How can a small protein cover a surface where oily and aromatic side chains lie beside charged ones? That is the problem at this largely helical site on a colicin D immunity protein domain-containing protein from Xanthomonas. Burying nonpolar groups is generally favorable, but taking water away from a charge has a price.

The target sequence is: MSFPDQITLDESMKLCLLYFERALRSSVMSPEEIYEEFGAHSGVAWELRQELLCGEALIDWDGMAAEQKIAVSRFISILKDMPLSAFSGEGLKDLLDPSWDIFRESANSFMIKDDMEGAG

The starting design, an 83-residue minibinder that meets the site mainly with its strands, is: SIDLVVIYITRKGIRITIKDLEGNRTAIEKEHEELDDEEELKEVAKEVIEEFKEEGYKVFNVHAFSDPENGVIVVKMLVAKNN

Predicted starting complex, target first:
């Protein structure tokens, strides 16, 4: 089977959206819940960050409304501006860094806006 | 099946986390002799990516971040296997 195993741009973006949304829902849980969900290891904060960065690809995707692209772009900017002290390889302690609280507030606002637009 | 892979590389070891479309997570941890420079860490990253390709995975959307002060490299990628 050599002919039809390529992934289209839209399929790739839908996967990025799926993984971004799952990471976003995980990111608003308590630090202890995140830590346990991600396998209770020293690099949990790095793993969560990289899963959330699946959203970066969506900024250029035409399948996403302009308002949503702006919101995702701001969200990714906040994530990238977080201090490296939030990613020091200390496992749960990293997730307790105050910068994760700022991120969580942004994530909750984004999810509330999306829910209101979906007439939820 | 298309999975999300995160490779977390430190001076003393690696952790490979694989998350599938259903949200199931599996992890592989391996220790190594302490590596003291960024080029050695980059070689570990390249080796792991090549192992996925050798196992028959198609690898795409590869993104790497390096924190040389803390001796960390993190790779995020999507992988698909047709057989």
């Amino acid at each position: 089977m050599s002919f039809p195993d390529q992934i289209t741009l839209d399929e790739s973006m839908k996967l990025c959206l799926l993984y971004f949304e799952r990471a976003l829902r995980s990111s608003v849980m308590s630090p202890e819940e995140i830590y346990e969900e991600f396998g209770a290891h020293s690099g949990v904060a790095w793993e969560l960050r990289q899963e959330l960065l699946c959203g970066e690809a969506l900024i250029d995707w035409d399948g996403m409304a302009a308002e949503q692209k702006i919101a995702v772009s701001r969200f990714i900017s906040i994530l990238k501006d977080m201090p490296l002290s939030a990613f020091s390889g200390e496992g749960l302690k990293d997730l307790l860094d105050p910068s994760w609280d700022i991120f969580r507030e942004s994530a909750n606002s984004f999810m509330i806006k999306d829910d209101m637009e979906g007439a939820g | 099946s298309i999975d999300l892979v995160v490779i977390y590389i430190t001076r003393k070891g690696i952790r490979i986390t694989i998350k599938d479309l259903e949200g199931n997570r599996t992890a592989i941890e391996k220790e190594h002799e302490e590596l003291d420079d960024e080029e050695e860490l980059k070689e570990v990253a390249k080796e792991v990516i090549e192992e996925f390709k050798e196992e028959g995975y198609k690898v795409f959307n590869v993104h790497a971040f390096s924190d040389p002060e803390n001796g960390v490299i993190v790779v995020k990628m999507l992988v698909a296997k047709n057989n």

All structures and binding outcomes here are computed, and none has been measured. Each variant is made from and compared with the working design, meaning the best one so far.

What happens with L4F, which puts an aromatic ring on the binder's first strand? The variant ranks worse. Phenylalanine touches target Y19, E51 and C54 just as leucine does, while binder I2 loses target I7. The extra bulk finds no new partner and may nudge the strand aside.

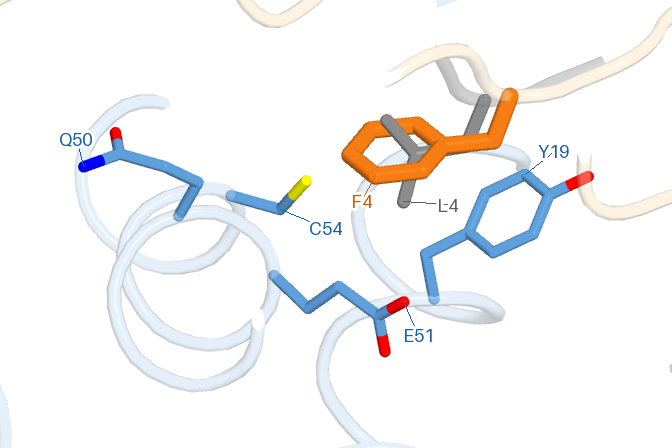
L4F is shown with target Y19, Q50, E51 and C54, with the old side chain gray, the new one orange and target residues blue. Throughout, dashed lines are the polar contacts of just the one model drawn; some don't hold up in repeat predictions, and the text doesn't count them.

How does V72A, a smaller side chain on strand 6, fare? Predicted binding is greatly reduced. Valine rests against target W46, and with alanine the binder cannot be placed reliably. The missing methyl groups are probably needed to cover the tryptophan ring.

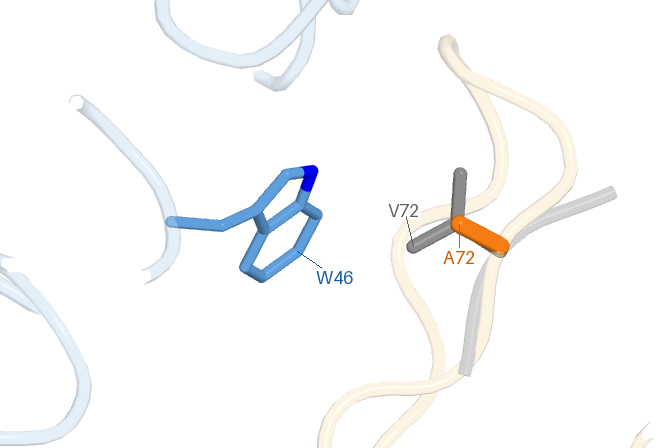
V72A is shown near target W46, with the variant laid onto the earlier design's pose.

Does N82K, adding a positive charge near the binder's C-terminus, matter? Predicted binding is essentially unchanged. Asparagine only grazes target D5, and lysine finds no lasting partner. Binder D67 gains contact with target W46, without evident benefit.

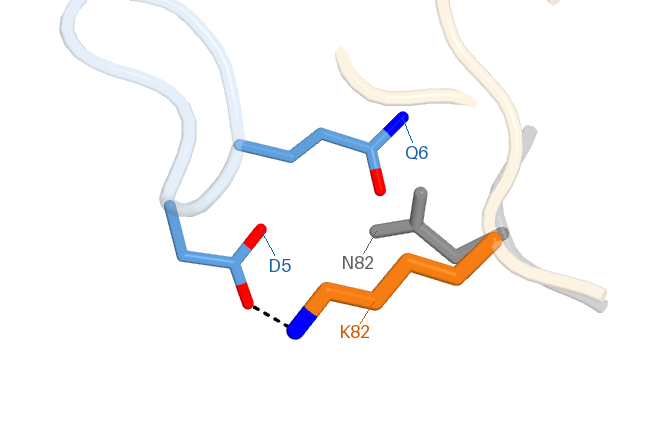
N82K is shown with target D5 and Q6.

What does L78F do on strand 6? It comes out far ahead in the prediction and becomes the working design. Leucine reaches only target Y19, whereas phenylalanine also meets L15 and C16. Binder F60 gains target L15, and binder K76 gains target L53. The larger ring appears to fill out a hydrophobic patch.

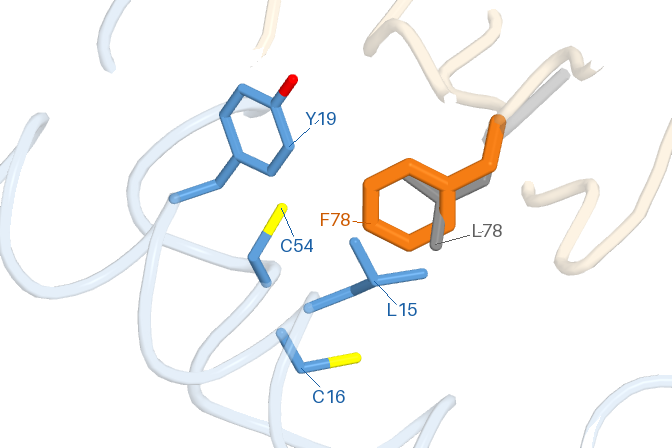
L78F appears beside target L15, C16, Y19 and C54.

What follows from R25K, exchanging one positive side chain for another on strand 3? The modelled interaction gets much weaker. Arginine forms salt bridges with target E47 and E51, lies against F38 and hydrogen-bonds to the E37 backbone. Lysine keeps the E47 bridge and bonds to the F38 backbone, but loses E51. Binder F60 and K76 also lose their recent gains. Arginine's broad guanidinium group likely spans partners that a single amine cannot.

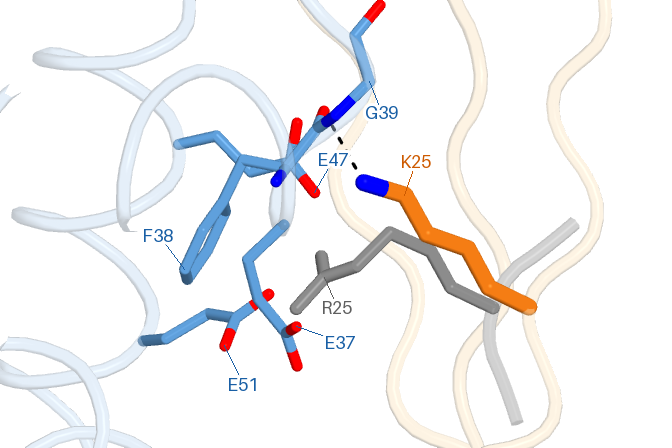
R25K is drawn with target E37, F38, G39, E47 and E51.

What about the charge reversal K81E in the binder's tail? The variant ranks about the same. Neither side chain holds a contact with the target, which presumably explains the indifference.

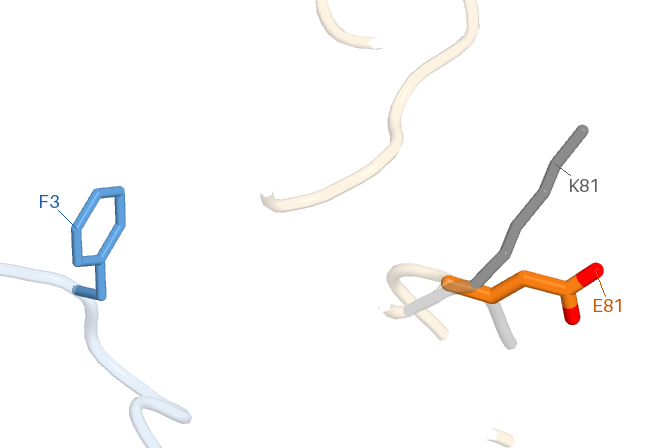
K81E is shown with target F3.

How does K19V, trading a charge for a branched hydrocarbon on strand 2, turn out? Predicted affinity is higher, and the replacement is carried forward. Valine keeps lysine's packing and backbone hydrogen bond with target Y19 but gives up the salt bridge to target E51. Binder L4 gains a backbone hydrogen bond to target Y19, while binder R25 loses its bond to target E37. Valine's preference for strands may steady this region enough to outweigh the losses.

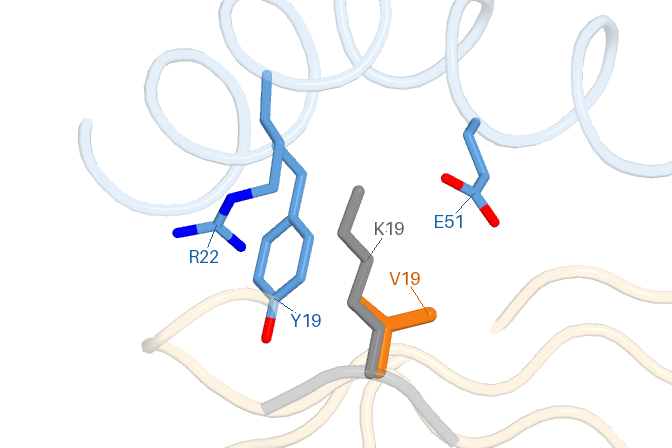
K19V appears with target Y19, R22 and E51.

What does valine do on strand 3, as E29V? Predicted binding stays about level, so the working design keeps glutamate. That residue merely brushes target H41, and valine makes no persistent contact, suggesting little is at stake.

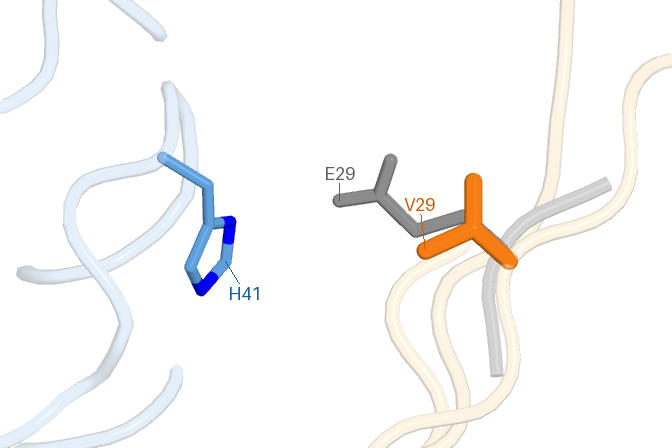
E29V is drawn beside target H41.

What if R25E makes binder position 25 negative? The variant ranks far worse. In the working design, arginine lies against target F38 and pairs with E51, but with glutamate no dependable binding arrangement emerges. Repulsion from the target's nearby glutamates is a likely cause.

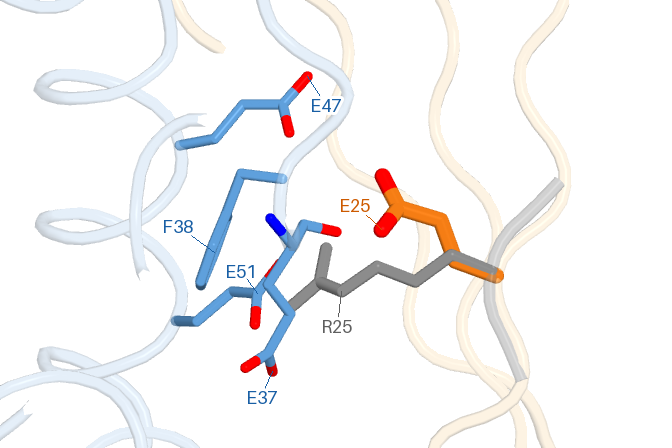
R25E is laid onto the earlier design's pose, with target E37, F38, E47 and E51.

Does the hydrophobic replacement N82I in the tail make a difference? The prediction hardly moves. Asparagine now touches target P4, and isoleucine lets that contact go. Together with N82K, this suggests that the position contributes little.

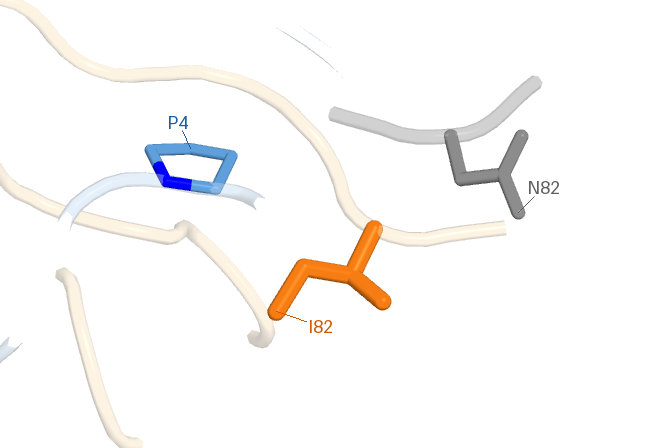
N82I is shown near target P4.

What comes of D20A, removing a carboxylate from strand 2? Predicted affinity is much lower. Aspartate makes backbone hydrogen bonds with target Y19 and R22, whereas alanine has no stable contact and the binder sits differently. Aspartate may support the local backbone shape, though the contacts alone do not establish why the binder moves.

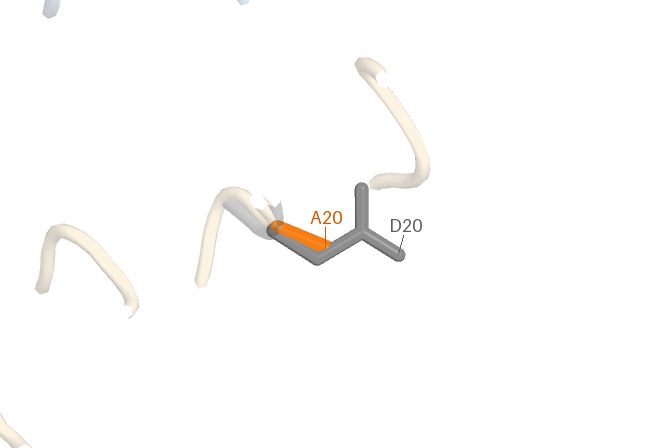
D20A is shown with the old binder laid onto the new pose.

How does L4T, a small polar replacement on strand 1, compare? It falls far behind in the prediction. Threonine still touches target Y19 but loses leucine's backbone hydrogen bond to it, along with the contacts to target E51 and C54. Binder K76 also loses target L53. Since phenylalanine ranks worse too, leucine's size and shape seem to matter as well as its oiliness.

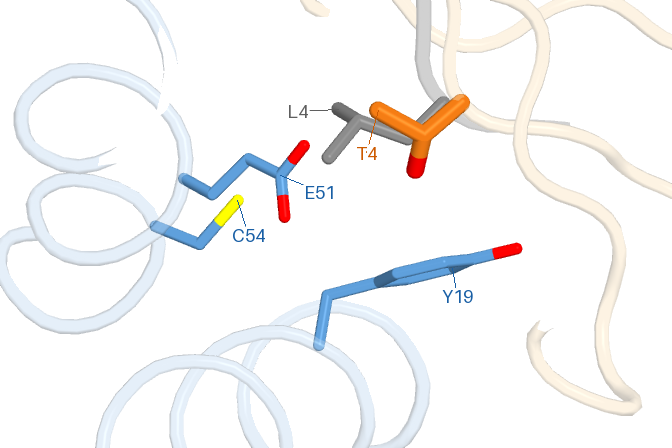
L4T appears with target Y19, E51 and C54.

What happens when F78L restores the original residue on strand 6? Predicted binding is reduced. Leucine retains target Y19 but gives up L15 and C16, and binder F60 loses target L15. This supports the inference that the ring's reach is useful, even with K19V present.

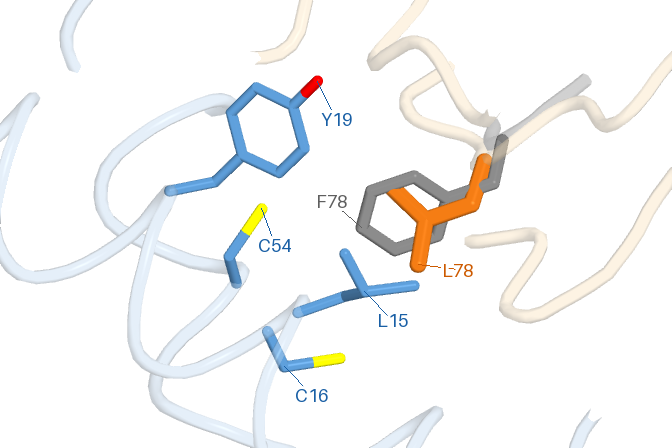
F78L is drawn with target L15, C16, Y19 and C54.

Where does R25H, placing an imidazole on strand 3, rank? It ranks far worse. Histidine still meets target F38, but a hydrogen bond takes the place of the salt bridge to E51. Binder L4 and D20 lose backbone bonds to target Y19, although binder I2 gains one. Shorter and mostly neutral, histidine probably lacks arginine's reach and charge, and the lysine result suggests that charge alone is insufficient.

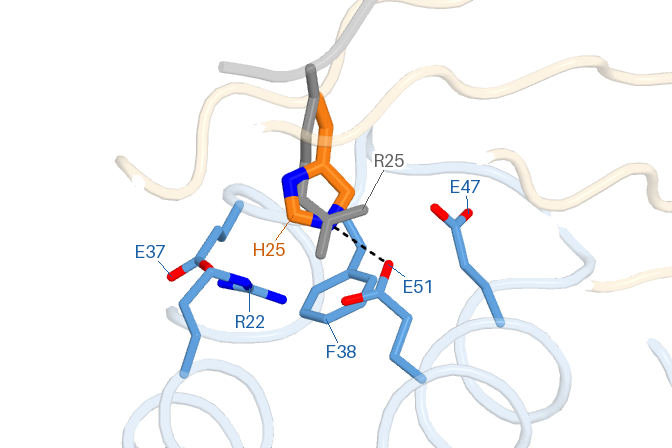
R25H is shown among target R22, E37, F38, E47 and E51.

What results from D67F, an aromatic replacement on strand 5? The modelled interaction gets weaker. Aspartate touches target W46 and L84, while phenylalanine keeps only W46, and binder F65 loses its own contact with that tryptophan. The neighboring rings may compete for the same surface.

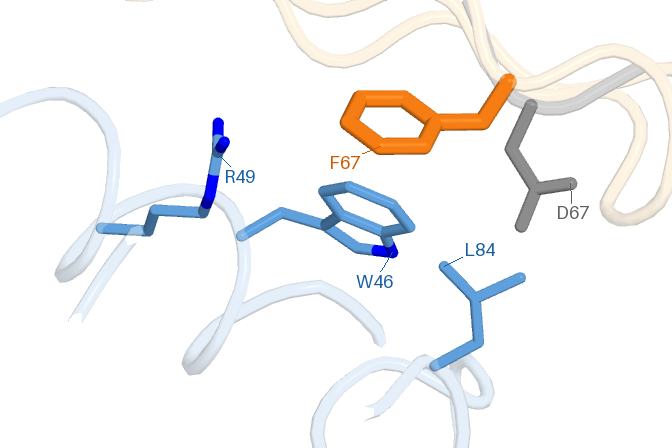
D67F appears beside target W46, R49 and L84.

How does A80D, adding an acid to strand 6, affect the design? Predicted affinity is about the same. Neither residue engages the target consistently, so the carboxylate probably stays in water.

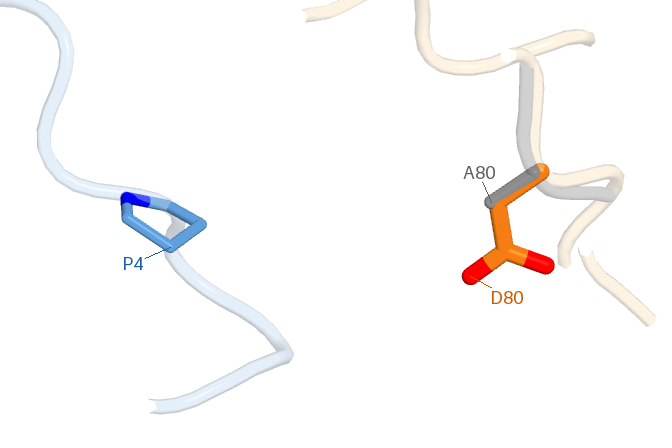
A80D is drawn with target P4.

What is the effect of Y8W, enlarging a ring on strand 1? The variant comes out behind in the prediction. Both rings lie against target H41, S42, G43 and W46, so the contacts do not explain the difference.

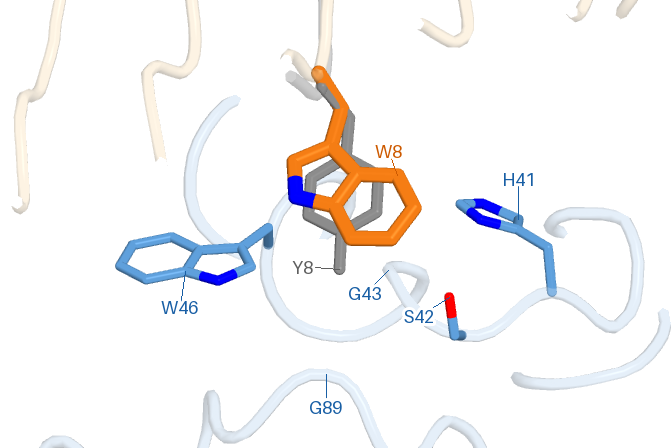
Y8W is shown with target H41, S42, G43, W46 and G89.

How does F65E, exchanging a ring for an acid on strand 5, fare? Predicted binding is improved, and the replacement is kept. Phenylalanine contacts only target W46. Glutamate preserves that contact, lies along target R49 in a salt bridge, and hydrogen-bonds to target Q50. Its methylene groups plausibly supply the packing while its carboxylate satisfies the polar neighbors.

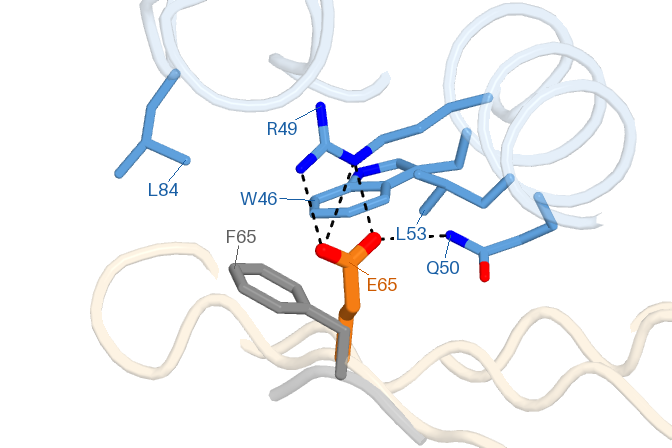
F65E appears with target W46, R49, Q50, L53 and L84.

The best design overall carries L78F, K19V and F65E. It ranks far better than the start, and its interface is predicted with confidence. Its sequence is: SIDLVVIYITRKGIRITIVDLEGNRTAIEKEHEELDDEEELKEVAKEVIEEFKEEGYKVFNVHAESDPENGVIVVKMFVAKNN

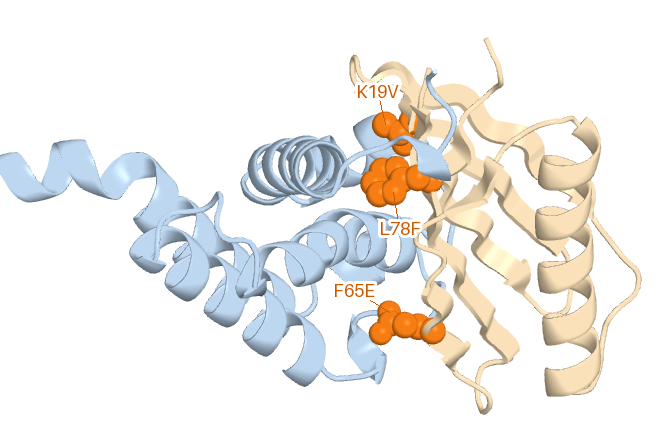
The whole final complex is shown with the target pale blue, the binder pale orange and the side chains that differ from the start as orange spheres.

The predictions favor a binder with closely fitted nonpolar side chains around target Y19: leucine at binder position 4, valine at 19, and phenylalanine at 78 to reach target L15 and C16. Backbone hydrogen bonds to target Y19 and R22 accompany this packing, and binder D20 is best retained. Around target W46, the favored binder residues are valine at 72, tyrosine at 8 and aspartate at 67. They also favor arginine at binder position 25, facing target E47 and E51, and glutamate at 65, facing target R49.

The replacements tried at binder positions 29 and 80 to 82 offer no predicted gain. What the predictions advise against is shrinking the nonpolar side chains at 4, 72 or 78, adding aromatic bulk at 4, 8 or 67, trimming D20 to alanine, and exchanging R25, even for another positive residue.